Q: What is the target?

A: It is a bacterial acyl carrier protein. The site is an acidic surface of helices and loops, with exposed hydrophobic patches.

Q: These are the starting sequences.

Target: MQEKLLDIINSIKRNKFEDQFLELKPEQQLREDLNFDSFDLAELTVKIEEEFGVDIFEDGLVNSVHEIYAKL

Nanobody binder: DVQLVESGGGLVQPGGSLRLSCAASGRTDGIASMGWFRQAPGKAREFVVAIDRDGNTRDAVSLEGRFTISRDNAKNTVYLQINSLRPEDTAVYYCASIYELYDYDTGKYGFQLYWGQGTLVTVSS

Computed backbone of the complex, before any changes:
Amino acid sequence: MQEKLLDIINSIKRNKFEDQFLELKPEQQLREDLNFDSFDLAELTVKIEEEFGVDIFEDGLVNSVHEIYAKL
Amino acid sequence: DVQLVESGGGLVQPGGSLRLSCAASGRTDGIASMGWFRQAPGKAREFVVAIDRDGNTRDAVSLEGRFTISRDNAKNTVYLQINSLRPEDTAVYYCASIYELYDYDTGKYGFQLYWGQGTLVTVSS
């Protein structure tokens, strides 16, 4: 399990006063399962860039947790 | 597919104001939102503010409302009004568009992000 990605996602959920996850499942969809909108994606992009040094959304579409992980 | 053209950067004094603009052209039908990010020298890029196609906005909490985004409905153009400028606001400001597109290969909607080339704002006394 990637604790750093979980921490990033949960920090976004905390800022929205939403419930946090205990773990991430690879099949979870950003929109449908994580309840992320485009504003959340904007924050996610820069938080991942800061932590991992990559822009996961610049090259090809991303829709799930496993696709995020594959680009890290 | 999309071109983002930023303008309006420059040198301003502390306490001043500046208005940036960003025009999107090309294949704009997939744009879910447009927004502004910034990167100070030696720092990670950070989110500033964004607006979606319904006019809803979100700003970074740390910026305390000094940054206001607006949209020209006719032109896929967004503006960033920056008020009460401080030296720590010195950065390259990037426009970005966030795409939500249907991926026929997977049968799902996905996200992609495009960046402009940036415009420099320098706040110096």

How do they meet?

A: All structures and outcomes here are computed predictions, not measurements, and real binding may differ. Numbering runs sequentially along each chain, without an antibody scheme.

The binder's CDR2 loop surrounds target Phe39, and its Arg58 forms salt bridges with target Asp37 and Asp40. Its framework covers the target helix from Ala42 to Glu50. In CDR3, Phe111 nestles among target Leu30, Arg31, Leu41 and Phe57. This design is the reference until a variant improves on it.

Q: What does p.Ser33Leu + p.Leu101Phe do to the binder?

A: The pair is predicted to be harmless but no improvement, so the reference stays. In CDR1, Leu33 trades a hydrogen bond to target Ser38 for packing against Ser38 and Phe39, perhaps an even exchange. In CDR3, Phe101 meets target Leu61 as leucine does.

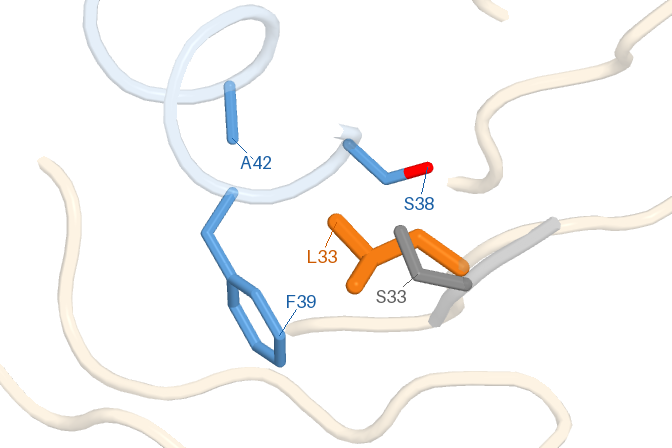
Binder swap p.Ser33Leu is shown by target Ser38 and Phe39, with the old side chain gray, the new one orange and target residues blue. In every panel, a dashed line is a polar contact in that particular model; a bond that most other predictions lack is treated as absent in the text.

Q: What about p.Ile51Arg + p.Glu100Tyr + p.Asp103Glu?

A: Predicted binding is weaker. In CDR3, Tyr100 replaces a salt bridge to target Arg31 with a hydrogen bond, while Glu103 approaches target Glu67, which may repel it. Binder position 51 stays peripheral, but framework Arg45 loses its salt bridge to target Glu49.

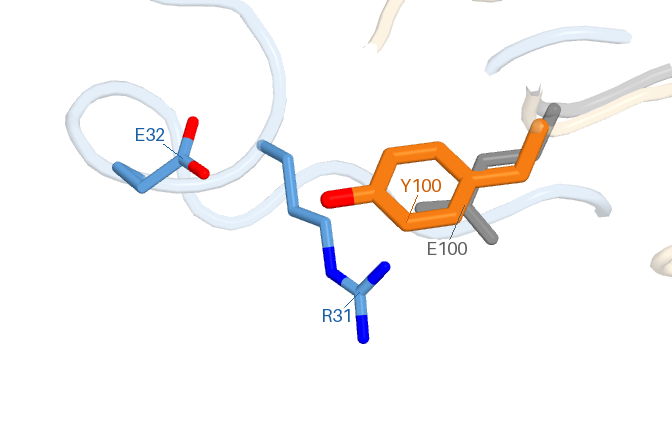
Swap p.Glu100Tyr is shown with target Arg31 and Glu32.

Q: And p.Glu100Arg + p.Leu113Gln?

A: The predicted effect is negative. Binder Arg100 faces target Arg31, plausibly turning attraction into repulsion. In CDR3, Gln113 keeps the backbone bond to target Phe57 and adds a hydrogen bond to Thr45, though its amide may suit that partly nonpolar patch less than leucine.

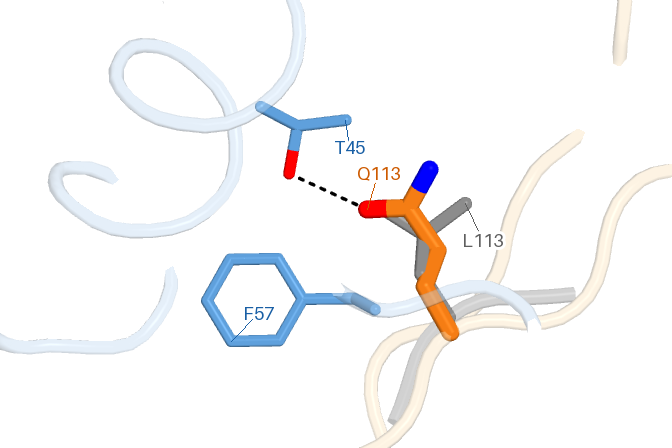
Swap p.Leu113Gln appears beside target Thr45 and Phe57.

Q: How does p.Glu100Tyr + p.Gln112Tyr fare?

A: This variant is expected to be a weaker binder. The tyrosines still touch target Arg31 and Gly60, but the salt bridge to Arg31 and the hydrogen bond to the target's Glu58 backbone disappear. Binder Leu113 also loses its backbone bond to target Phe57, suggesting that the rings unsettle CDR3.

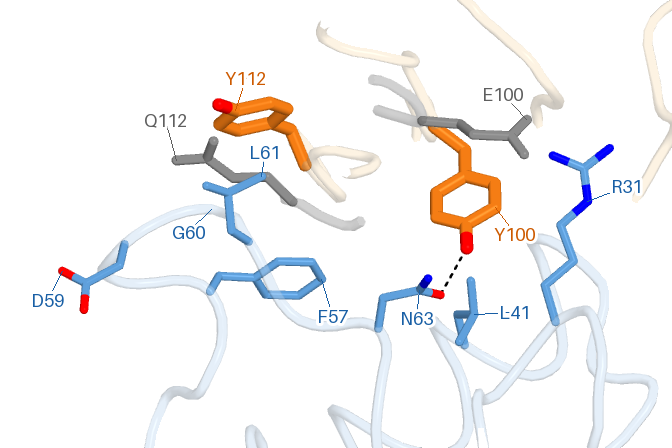
Swaps p.Glu100Tyr + p.Gln112Tyr are drawn with target Arg31, Phe57 and Gly60.

Q: What happens with p.Ser33Ala + p.Asp52Asn?

A: These swaps are predicted to be tolerated, with no gain, and are not adopted. Binder Ala33 cannot hydrogen-bond to target Ser38 as serine does, so that bond seems dispensable. In CDR2, Asn52 lies against target Phe39 much as the similarly shaped aspartate does.

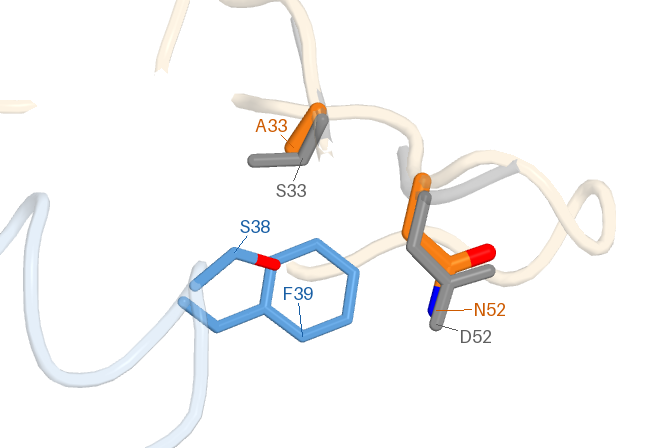
Swaps p.Ser33Ala + p.Asp52Asn appear with target Ser38 and Phe39.

Q: What about p.Phe111Trp + p.Gln112Gly?

A: Predicted binding is stronger, and this becomes the reference. Binder Trp111 keeps the contacts with target Leu30, Leu41 and Phe57 and the backbone bond to Val62, leaving Arg31 but reaching Asp37 and Ser38. Binder Gly112 gives up the bond to target Glu58, while binder Arg58 gains a salt bridge to target Glu43. The larger ring may fill the pocket better, with glycine making room, but neither swap is isolated.

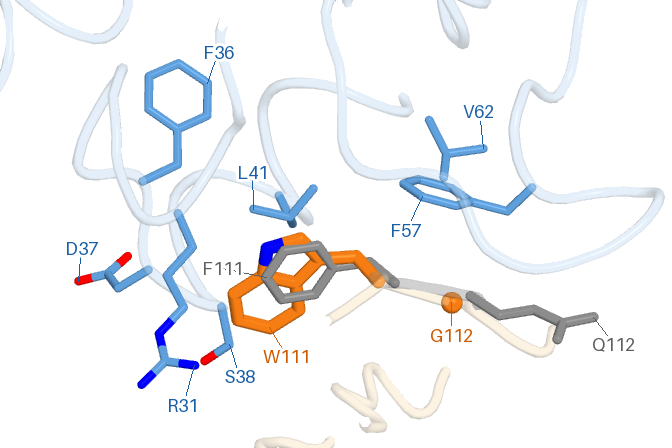
Swaps p.Phe111Trp + p.Gln112Gly are shown with target Asp37, Ser38, Leu41 and Phe57.

Q: And p.Arg58Tyr + p.Gly112Lys?

A: The combination is predicted to be harmful. Binder Tyr58 hydrogen-bonds to target Glu43 but forfeits the salt bridges with Asp37, Asp40 and Glu43, a likely cost on this acidic patch. Binder Lys112 restores the bond to the target's Glu58 backbone, evidently without rescuing the pair.

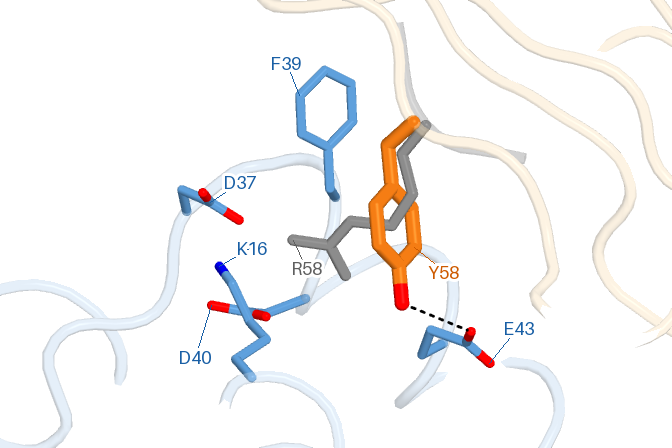
Swap p.Arg58Tyr is drawn with target Asp37, Phe39, Asp40 and Glu43.

Q: How does p.Arg58Lys + p.Leu113Ala compare?

A: It is expected to be a weaker binder. Binder Lys58 still pairs with target Asp40 and Glu43 but misses Asp37, and binder Ala113 no longer reaches target Thr45. Both the narrower charged group and the smaller hydrophobic side chain could contribute.

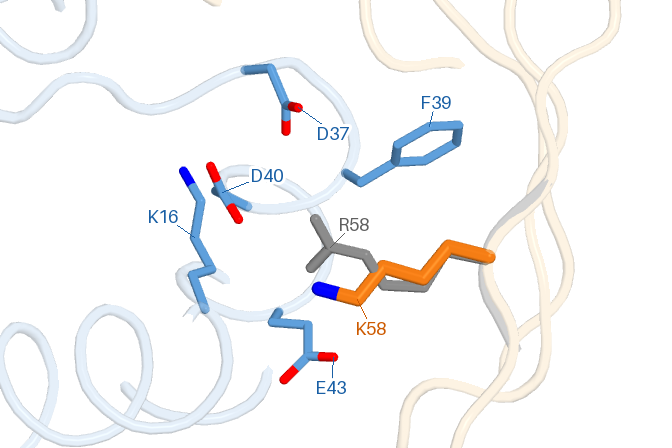
Swap p.Arg58Lys appears with target Asp37, Asp40 and Glu43.

Q: What does p.Asp52Asn + p.Lys108Arg + p.Gly110Tyr do?

A: The predicted effect is positive, and all three swaps enter the reference. In CDR3, Tyr110 lies against target Leu61 and Asn63, and binder Arg108 against target Gln29 and Asn63, where their predecessors make little contact. Binder Asn52 stays on target Phe39. Broader coverage of the target loops is a plausible reason, perhaps helped by removing a negative charge near an acidic surface.

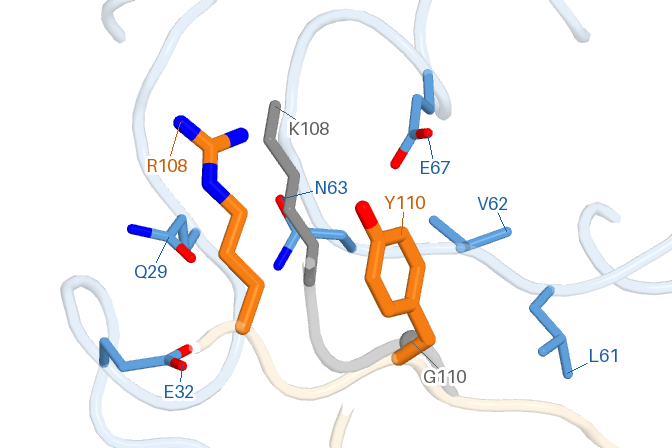
Swaps p.Lys108Arg + p.Gly110Tyr are shown with target Gln29, Leu61 and Asn63.

Q: What about p.Glu100Gly + p.Tyr110Leu + p.Leu113Met?

A: Together they are predicted to be damaging. Binder Gly100 loses the salt bridge to target Arg31. Binder Leu110 still meets target Leu61 and Asn63, and binder Met113 additionally reaches target Ala42. Leucine may cover the loop less well than a flat ring, but the contacts single out no cause.

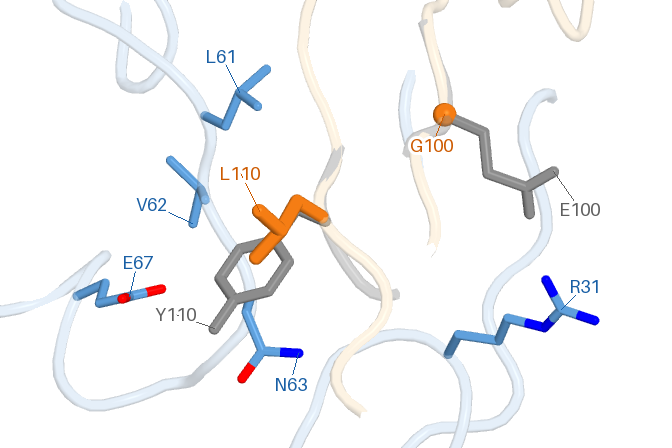
Swaps p.Glu100Gly + p.Tyr110Leu appear with target Arg31, Leu61 and Asn63.

Q: And p.Tyr110Gly + p.Trp111Phe + p.Gly112Gln?

A: Restoring these starting residues makes predicted binding weaker. Binder Gly110 only grazes target Leu61 and Asn63, and binder Phe111 misses target Ser38. Hydrogen bonds to the target backbone at Phe57 and Glu58 return, suggesting that aromatic coverage matters more here than those bonds.

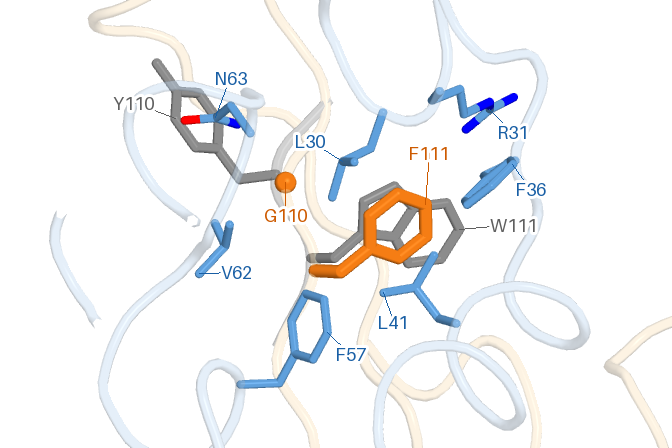
Swaps p.Tyr110Gly + p.Trp111Phe are drawn with target Leu41, Phe57, Val62 and Asn63.

Q: What happens with p.Ala32Gly + p.Ile51Val?

A: The predicted effect is negative. In CDR1, position 32 loses a marginal contact with target Ser38, while position 51 in CDR2 remains at the fringe of target Phe39. These contacts do not explain the result.

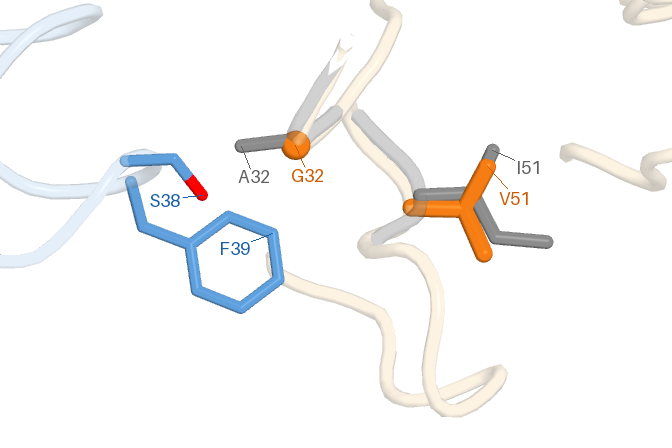
Swaps p.Ala32Gly + p.Ile51Val are shown with target Ser38 and Phe39.

Q: How does p.Asn52Val + p.Glu100Tyr fare?

A: Predicted binding is far weaker. Binder Val52 stays against target Phe39, while binder Tyr100 exchanges the salt bridge to target Arg31 for packing there and a hydrogen bond to Glu32. The binder's Leu101 and Arg108 lose contacts with the target loops, so the ring may disturb CDR3, although valine could share the blame.

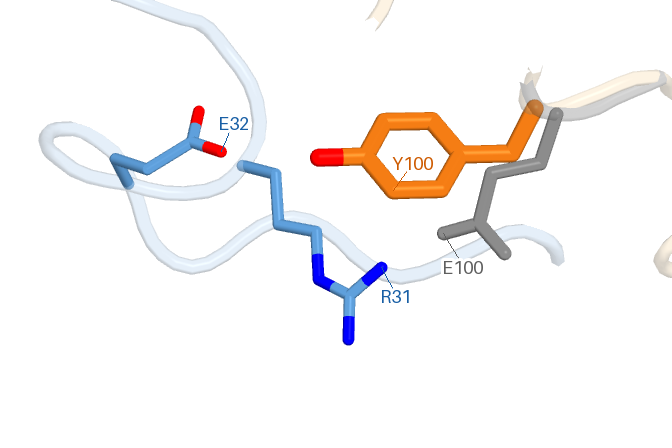
Swap p.Glu100Tyr appears beside target Arg31 and Glu32.

Q: What about p.Ala50Gly + p.Tyr114Trp?

A: This pair is predicted to be harmful. Removing the methyl group at binder position 50 nearly abolishes its contact with target Phe39, perhaps leaving a gap beside the ring. In CDR3, Trp114 finds no lasting target contact to compensate.

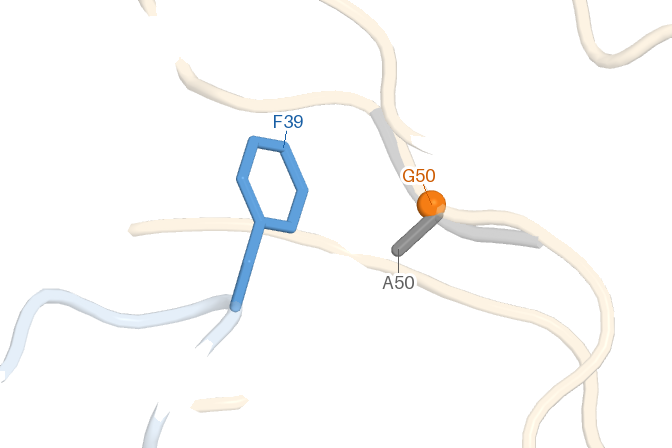
Swap p.Ala50Gly is drawn with target Phe39.

Q: And p.Arg58Phe + p.Tyr110Asp?

A: That variant is expected to be a much weaker binder. Binder Asp110 keeps contact with target Leu61 but loses Asn63. Binder Phe58 touches target Phe39 and Glu43, and since arginine shows no salt bridges in this reference, broken ones cannot explain the drop. Both swaps make the binder more negative, which probably suits the acidic target poorly.

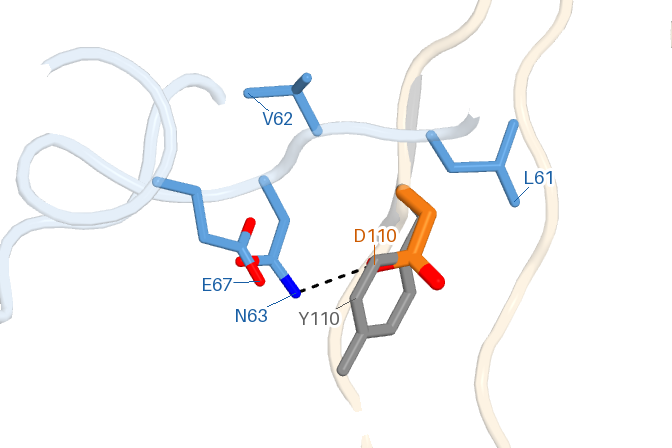
Swap p.Tyr110Asp is shown with target Leu61, Asn63 and Glu67.

Q: What does p.Ile51Lys + p.Arg108Thr + p.Trp111Ile do?

A: It is predicted to be damaging. Binder Ile111 holds the hydrophobic pocket but no longer reaches target Asp37 or Ser38, and binder Thr108 loses target Asn63. Position 51 of the binder stays marginal. The shorter CDR3 side chains probably cover too little surface.

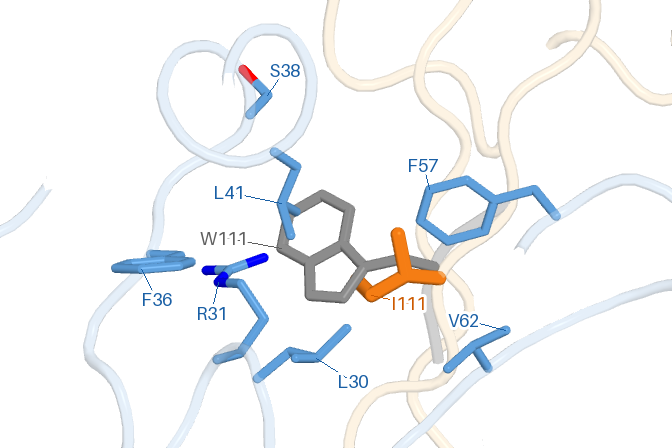
Swap p.Trp111Ile appears with target Leu30, Ser38, Leu41 and Phe57.

Q: How about p.Arg58Lys + p.Arg108Pro + p.Trp111Phe?

A: The predicted effect is strongly negative, and the binder shifts on the target. Its Phe111 loses the backbone bond to target Val62, its Pro108 leaves target Gln29 and Asn63, and its Arg45 parts from target Glu49. Binder Lys58 does pair with target Asp40. Since phenylalanine keeps that backbone bond in other variants, rigid proline may be reshaping the loop.

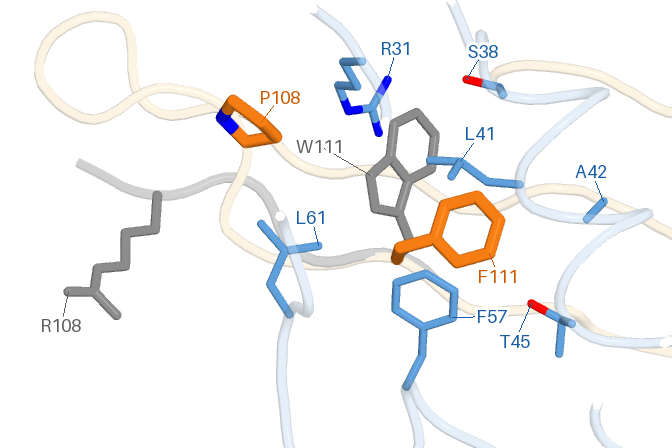
Swaps p.Arg108Pro + p.Trp111Phe are shown with target Arg31, Leu41 and Phe57, the old binder overlaid on the new pose.

Q: And p.Ser33Ala + p.Glu100Gly?

A: The pair is predicted to be advantageous and is carried into the reference. The swaps remove the hydrogen bond to target Ser38 and the salt bridge to target Arg31. Meanwhile, binder Asn56, Ile98 and Tyr110 gain contacts with target Phe39, Ala42 and Val62, respectively, so smaller side chains may let the loops settle closer. Each swap also occurs in an earlier variant that brings no gain, so context seems to matter.

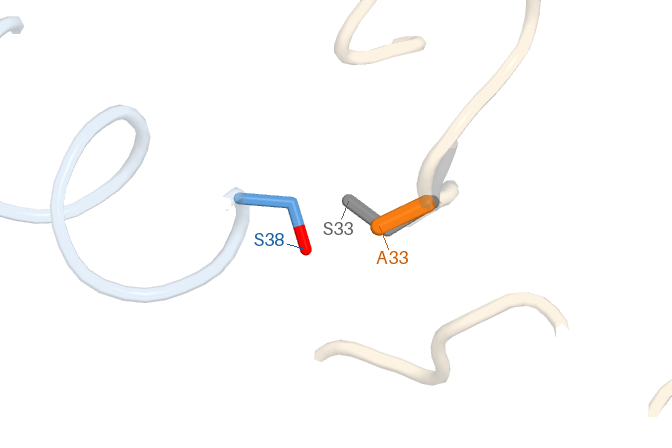
Swap p.Ser33Ala is drawn with target Ser38.

Q: What happens with p.Arg58Met + p.Gly112Arg?

A: Predicted binding is much weaker. Binder Met58 touches target Phe39 and Glu43 but cannot form the salt bridges to Asp40 and Glu43 present in this reference. Binder Arg112 adds contacts along the target from Glu58 to Leu61. The lost charge pairing, the lost flexibility of glycine, or both may outweigh those additions.

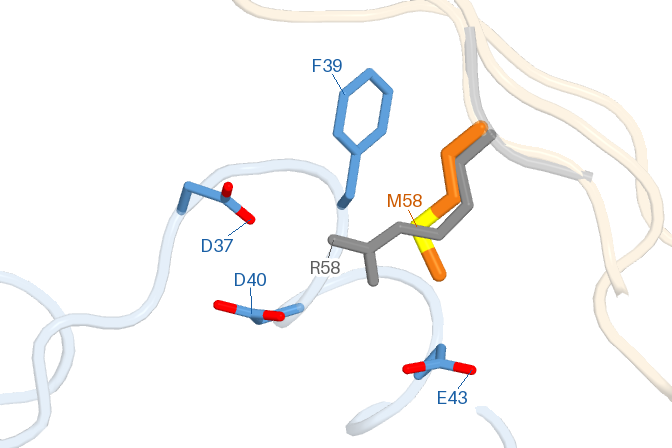
Swap p.Arg58Met appears with target Phe39, Asp40 and Glu43.

Q: Which design is best overall?

A: It carries p.Ser33Ala + p.Asp52Asn + p.Glu100Gly + p.Lys108Arg + p.Gly110Tyr + p.Phe111Trp + p.Gln112Gly. It is expected to be a far stronger binder than the start, and its interface is predicted with confidence.

Final sequence: DVQLVESGGGLVQPGGSLRLSCAASGRTDGIAAMGWFRQAPGKAREFVVAINRDGNTRDAVSLEGRFTISRDNAKNTVYLQINSLRPEDTAVYYCASIYGLYDYDTGRYYWGLYWGQGTLVTVSS

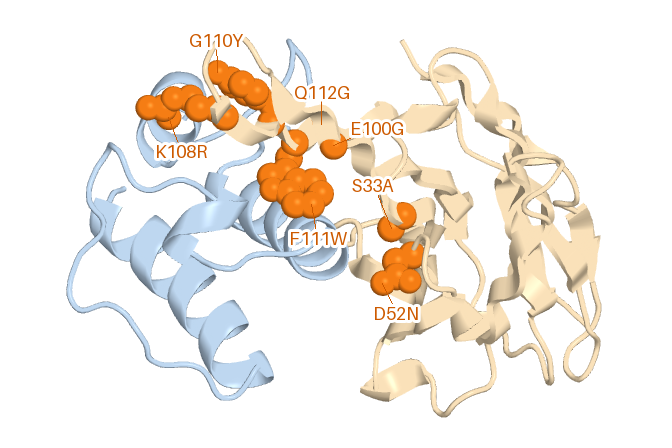
The whole final complex shows the target in pale blue and the binder in pale orange, with side chains that differ from the start as orange spheres.

Q: What does this target want from a binder?

A: The predictions favor broad aromatic coverage from CDR3: Trp111 in the pocket of target Leu30, Leu41 and Phe57, and binder Tyr110 along target Leu61 to Asn63. Around these, they favor a flexible binder Gly112, a long Arg108 reaching target Asn63, and a hydrophobic Leu113 against target Thr45 and Phe57.

In CDR2, Ala50, Asn52 and Asn56 surround target Phe39, while binder Arg58 supplies positive charge for target Asp40 and Glu43. The framework adds Phe37 and Phe47 against the target helix and Arg45 opposite target Glu49. Small residues at binder positions 33 and 100 are favored together, even at the cost of polar bonds.

Because swaps always come in groups, preferences at single positions remain inferences. With that caution, the predictions argue against replacing binder Ile51, Arg58 or Leu113, shrinking Tyr110 or Trp111, or placing tyrosine or arginine at 100, proline at 108, an acid at 110 or a bulky side chain at 112.